Biochemist: The target is a tetratricopeptide repeat-containing protein from an unclassified Arthrobacter: MVQDALASGGSRAAQFKRGMVDGVHYLELVEPIKQLKREGQFDEALVLCYKAEAAEGDAGGREPAPWYTEQAAIVHRKLSQKDEEIAVLKGWLAKCPKAHRSGSRIAERLAKLEASK

The starting design is a 93-residue minibinder: MSKIDKIFEKVEEAVEKVDEVLSGGSDETIKEIYDLKDELYILIEQLEKLAKKNPALAKKLSEIIDELYDLILSLYPFLFEIQVADDDDDDDD

How does it sit?

Structural biologist: Nothing here is measured in a lab: the structures are predicted, and each effect is judged by a computed interface score. The binder's third helix runs from Asp66 and Asp70, beside target Arg12, past target Phe16, to Phe80 and Val84, against target Val30 and Trp67. Its second helix adds salt bridges, and its acidic tail reaches target Arg77.

Biochemist: What does Phe80→Ala do to the binder?

Structural biologist: Predicted affinity falls sharply. The ring lies against target Leu27, Val30, Trp67 and Tyr68, and a methyl group probably cannot fill that hydrophobic patch. The mutant has no reliable pose.

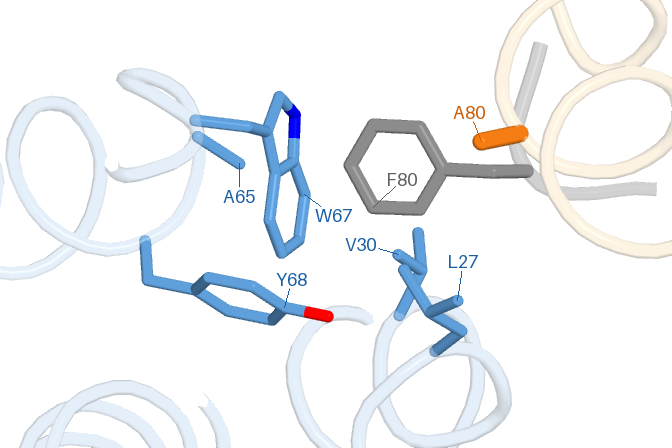
Phe80→Ala overlaid on the earlier pose, with the old side chain gray, the new one orange, and target Leu27, Val30, Trp67 and Tyr68 blue. Throughout, dashed lines are the polar contacts of just the one model drawn; some don't hold up in repeat predictions, and the text doesn't count them.

Biochemist: And Asp70→Glu?

Structural biologist: It is predicted to be harmless. Either acid forms a salt bridge with target Arg12, so the extra length seems to add nothing.

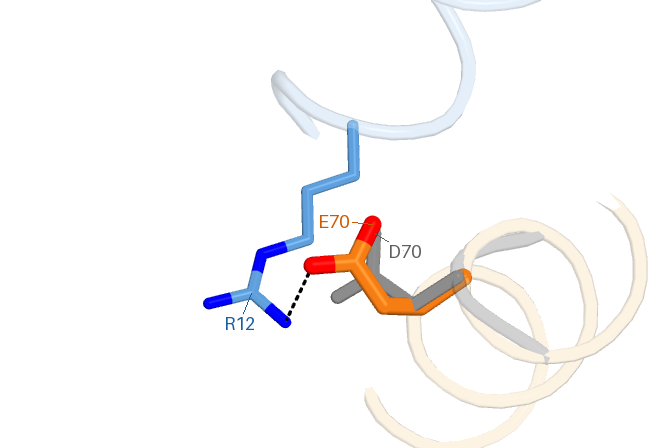
Asp70→Glu beside target Arg12.

Biochemist: What about Asp70→Asn + Asp91→Glu?

Structural biologist: Predicted binding is about the same. Asn70 trades the salt bridge to target Arg12 for a hydrogen bond, suggesting that the charge is dispensable. In the tail, position 91 loses only a faint contact with target Ile74.

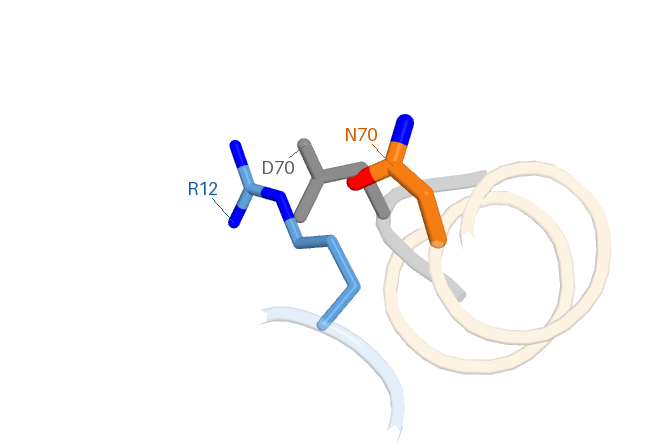
Asp70→Asn beside target Arg12.

Biochemist: How does Tyr69→Phe + Val84→Glu fare?

Structural biologist: It is far inferior by the score. Tyr69 normally rests on target Ala13 and Phe16, and Val84 on target Val30 and Trp67. The mutant cannot be placed with confidence, and this pair alone cannot show whether the lost hydroxyl or the new charge matters.

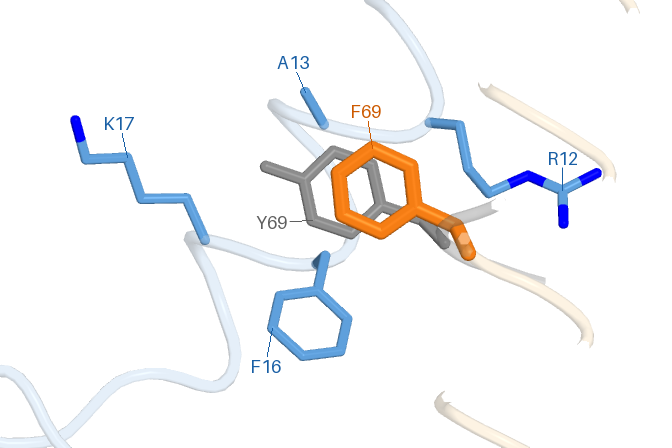
Tyr69→Phe near target Arg12, Ala13, Phe16 and Lys17.

Biochemist: And Glu63→Gln + Glu67→Arg?

Structural biologist: Predicted affinity holds level. Both lie on the third helix, but Glu67 only grazes target Arg12, and neither Glu63 nor the replacements engage the target consistently.

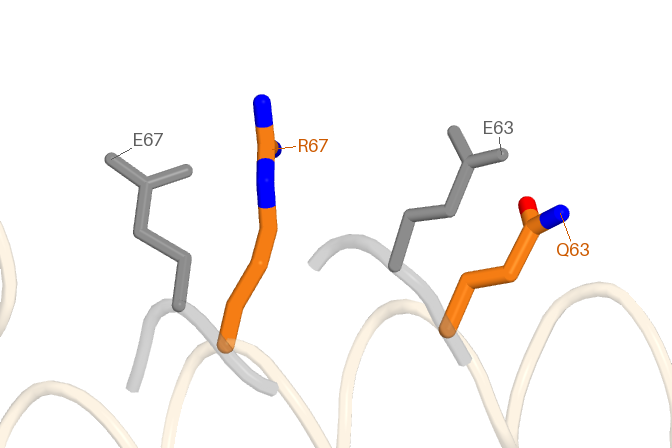
Glu63→Gln + Glu67→Arg, with no target residue close enough to draw.

Biochemist: What comes of Asp86→Phe?

Structural biologist: The score is essentially unchanged. This loop position goes from brushing target Lys34 to hydrogen bonding with it through the backbone, while the ring finds no partner.

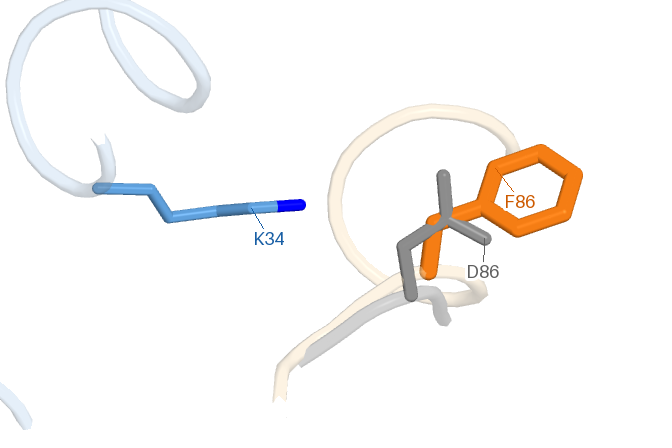
Asp86→Phe beside target Lys34.

Biochemist: And Val84→Glu alone?

Structural biologist: Predicted binding is much weaker. No dependable pose emerges, but a carboxylate probably suits target Val30 and Trp67 poorly compared with nonpolar valine. This change could account for the earlier pair's result, leaving Tyr69→Phe unresolved.

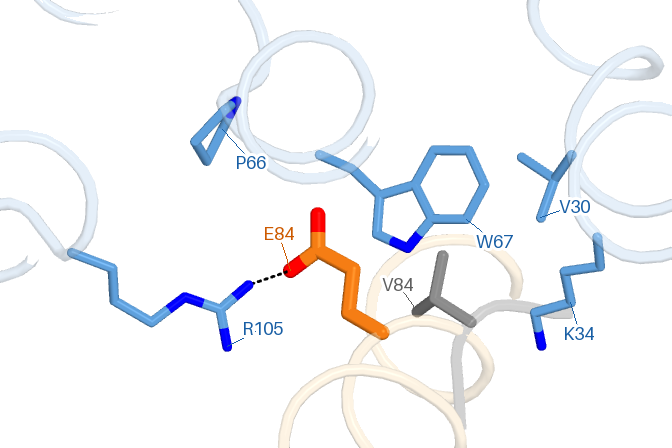
Val84→Glu near target Val30, Lys34 and Trp67.

Biochemist: What about Asp70→Thr + Gln83→Ile?

Structural biologist: The pair is predicted to be harmful. Threonine cannot keep the salt bridge to target Arg12, nor isoleucine the side-chain hydrogen bond to the backbone of target Glu31. Since position 70 tolerates asparagine, I suspect Ile83, but the pose is uncertain and neither change is isolated.

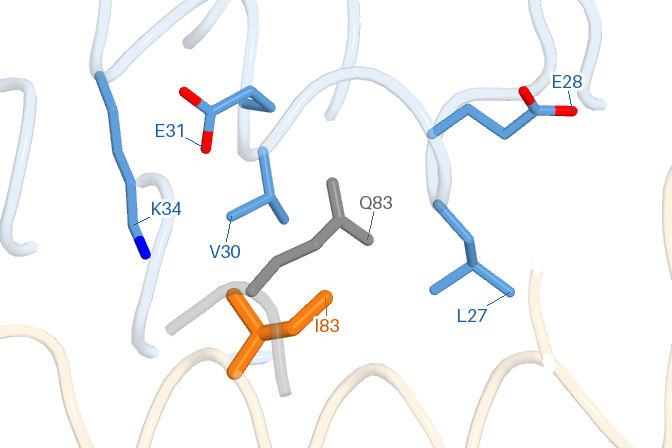
Gln83→Ile near target Val30, Glu31 and Lys34.

Biochemist: And Asp66→Glu + Tyr76→Leu?

Structural biologist: Predicted affinity rises sharply, and this mutant replaces the starting design as the current lead. Asp66 hydrogen bonds to the target backbone at Gly10 and Ala13, whereas Glu66 does so at Arg12 and Ala13. Leu76 keeps tyrosine's packing against target His25, Leu27 and Glu28, but gives up the Phe16 contact and the hydrogen bond to Glu28. Binder Tyr69 and Leu73 also gain contact with target Arg12. The longer acid may cap the start of the target's helix better, or the smaller leucine may let the binder settle closer; the credit cannot be divided.

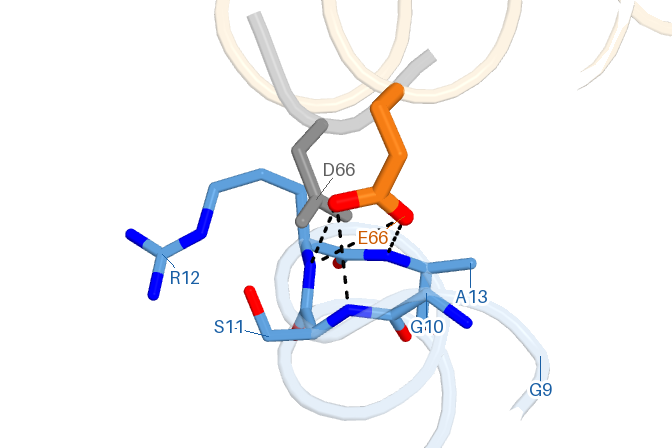
Asp66→Glu beside target Gly10, Ser11, Arg12 and Ala13.

Biochemist: On that lead, what does Asp90→Ala + Asp93→Asn do?

Structural biologist: It is predicted to be harmless. Asp90 has no lasting partner, Asp93 only skims target Arg77 and Arg109, and neither replacement holds a contact. Binder Asp91 also loses a salt bridge to target Lys37, at no evident cost.

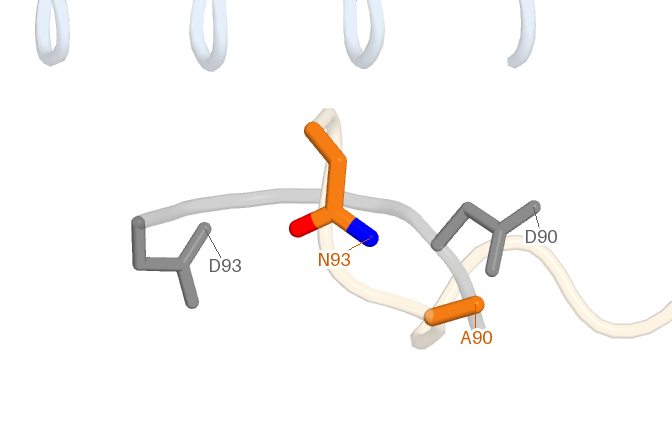
Asp90→Ala + Asp93→Asn, with the old binder overlaid on the new pose and no target residue close enough to draw.

Biochemist: And Pro77→Lys?

Structural biologist: Predicted binding is stronger, so Lys77 joins Glu66 and Leu76 in the current lead. Its own contacts don't explain why: proline sits against target Leu27, which lysine hardly reaches. Removing a proline may relax the third helix. Binder Leu76 now meets target Phe16 and binder Leu79 meets target Glu28, although binder Tyr41 and Tyr69 let go of target Glu28 and Arg12, respectively.

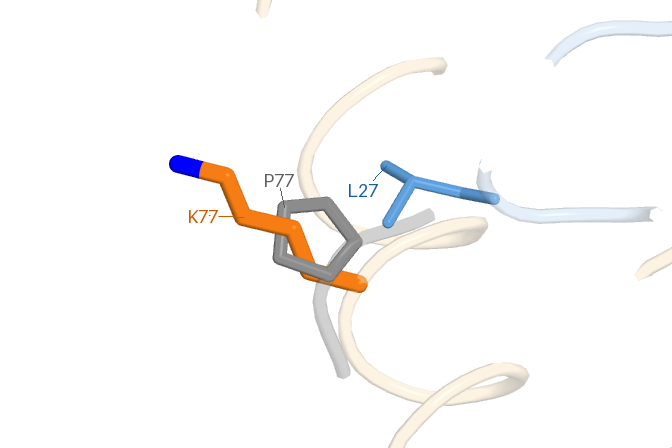
Pro77→Lys beside target Leu27.

Biochemist: What about Phe80→Ala + Asp91→Asn?

Structural biologist: By the score it is inferior to the current lead. Phe80 covers target Leu27, Val30, Ala65 and Tyr68, while alanine just grazes the first two. Asn91 also gives up a salt bridge to target Lys78, so either loss could contribute.

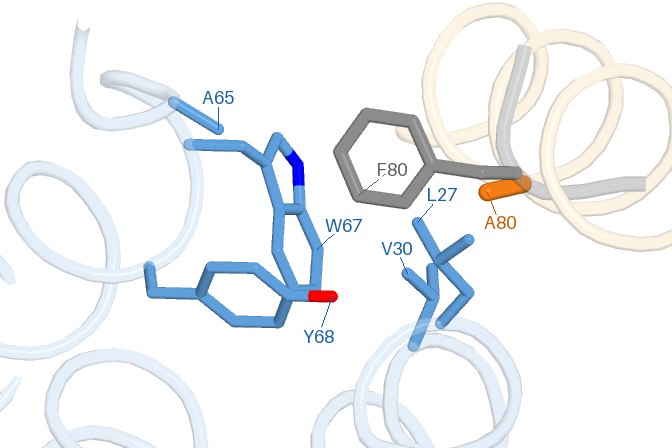
Phe80→Ala near target Leu27, Val30, Ala65 and Tyr68.

Biochemist: And Leu73→Phe + Asp93→Asn?

Structural biologist: Predicted affinity hardly moves. Phe73 keeps leucine's contact with target Phe16 and extends to His25 and Leu27, while Asn93 drops the salt bridge to target Arg77. The effects could cancel, or both be small.

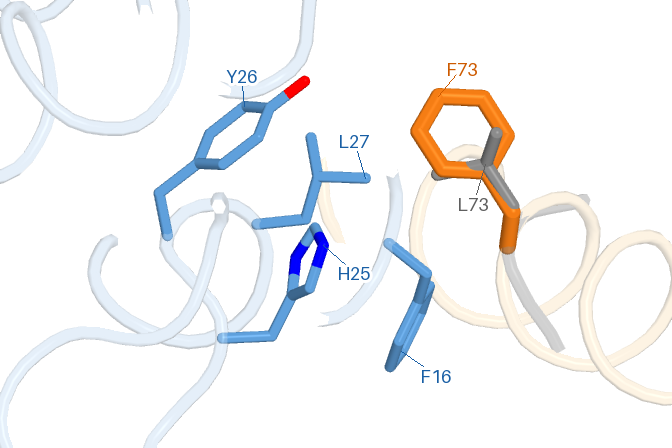
Leu73→Phe near target Phe16, His25, Tyr26 and Leu27.

Biochemist: How does Phe80→Ala alone fare on this lead?

Structural biologist: Predicted binding is weaker. Alanine again scarcely reaches target Leu27 and Val30, and the binder shifts, with its Asp87 gaining a hydrogen bond to target Trp67. Losing the ring is costly even with Asp91 intact.

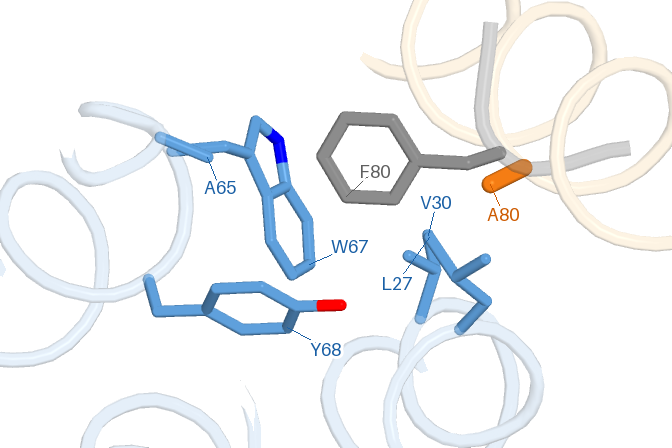
Phe80→Ala with target Leu27, Val30, Ala65, Trp67 and Tyr68.

Biochemist: And Val84→Glu + Asp89→Gly?

Structural biologist: Predicted affinity falls. Glu84 stays against target Trp67 but loses Val30, while Gly89 sheds only marginal contacts. Given its earlier effect alone, the glutamate is the likelier cause.

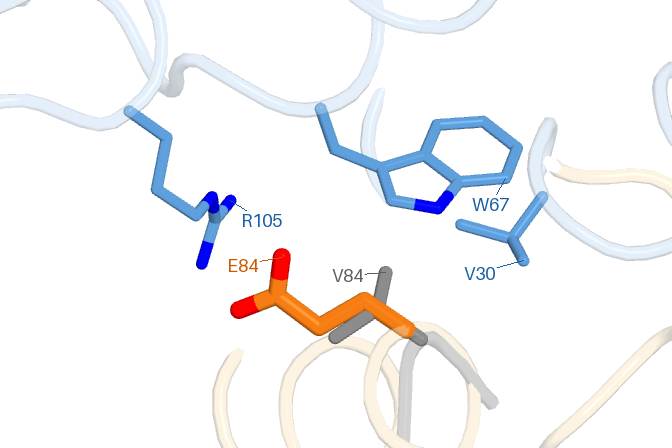
Val84→Glu near target Val30, Trp67 and Arg105.

Biochemist: What does Asp90→Ala + Asp92→Asn do?

Structural biologist: It scores level with the current lead. Position 90 stays unengaged, and Asn92 remains against target Ile74 without the salt bridges to Arg77 and Arg109. Such bridges may be worth little on an exposed, flexible tail.

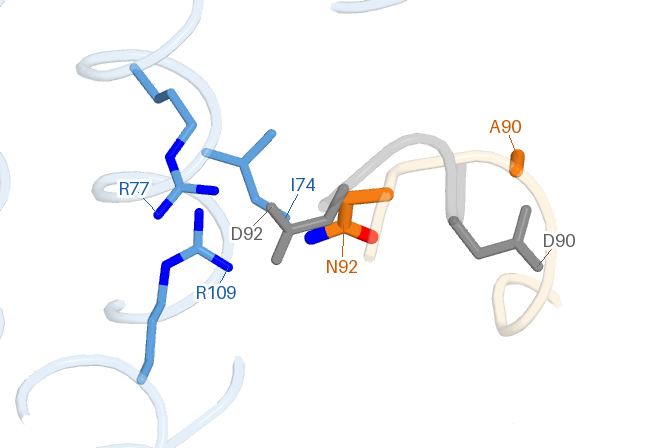
Asp90→Ala + Asp92→Asn with target Ile74, Arg77 and Arg109.

Biochemist: And Asp91→Asn + Asp93→Asn?

Structural biologist: That is predicted to be harmless too. Salt bridges to target Lys78 and Arg77 disappear, again suggesting that the tail has charge to spare.

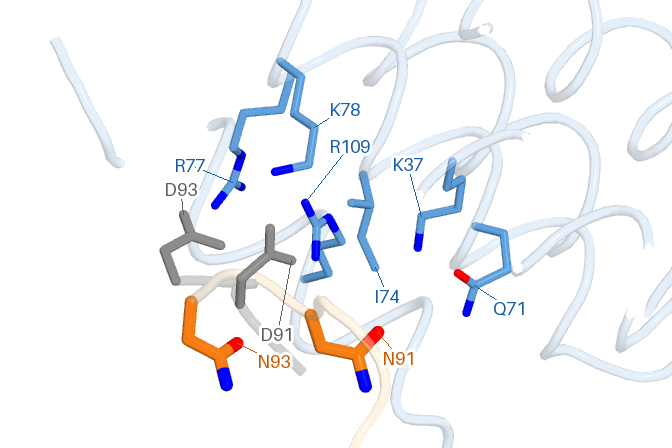
Asp91→Asn + Asp93→Asn with target Ile74, Arg77 and Lys78.

Biochemist: What about Leu73→Phe by itself?

Structural biologist: Predicted binding stays much the same. The ring again adds target His25 and Leu27 to the Phe16 contact, so a larger side chain fits here without any apparent benefit.

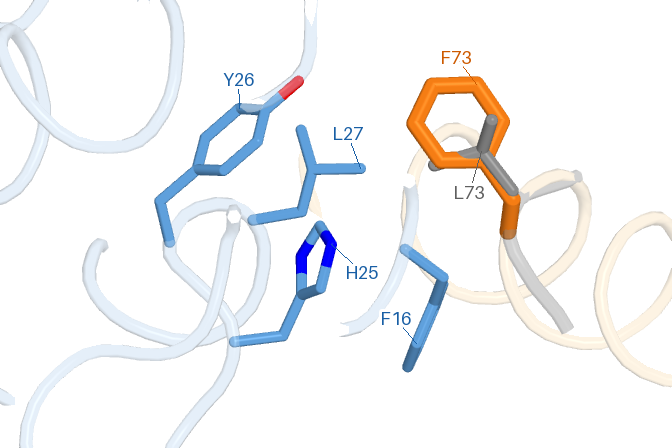
Leu73→Phe with target Phe16, His25, Tyr26 and Leu27.

Biochemist: And Ile72→Thr + Asp88→Lys?

Structural biologist: The pair is neutral by the score. Thr72 preserves the contact with target Phe16, while Lys88 forfeits salt bridges to target Lys34 and Arg38. New polar links, from binder Tyr41 to target Glu28 and from binder Glu48 to target Lys17, may compensate.

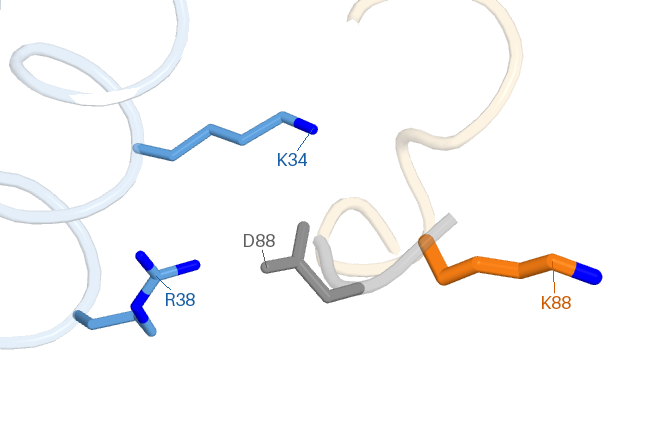
Asp88→Lys near target Lys34 and Arg38.

Biochemist: Which design comes out best overall?

Structural biologist: The one carrying Asp66→Glu + Tyr76→Leu + Pro77→Lys, which is far superior to the start by the score and has a confidently predicted interface: MSKIDKIFEKVEEAVEKVDEVLSGGSDETIKEIYDLKDELYILIEQLEKLAKKNPALAKKLSEIIEELYDLILSLLKFLFEIQVADDDDDDDD

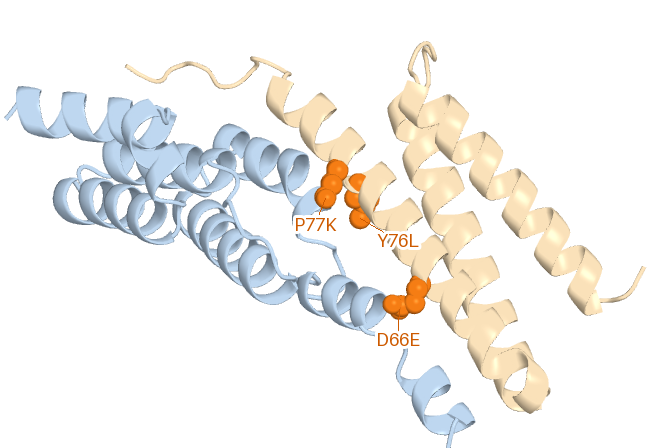
The final complex, with the target pale blue, the binder pale orange and side chains that differ from the start as orange spheres.

Biochemist: So what does this target want from a binder?

Structural biologist: The predictions favor a helix with a largely hydrophobic face. The clearest needs are a large nonpolar side chain at 80, here phenylalanine, for the target patch around Leu27, Val30 and Tyr68, and a nonpolar one such as valine at 84, for target Val30 and Trp67. Binder positions 69, 72 and 73 surround target Phe16, with some latitude at the latter two.

They also favor glutamate at 66, bonding to the target backbone, together with leucine at 76, and lysine over proline at 77. Position 70 accepts either acid or asparagine opposite target Arg12, and the tail's individual salt bridges appear to count for little. Avoid alanine at 80, glutamate at 84, and threonine at 70 combined with isoleucine at 83.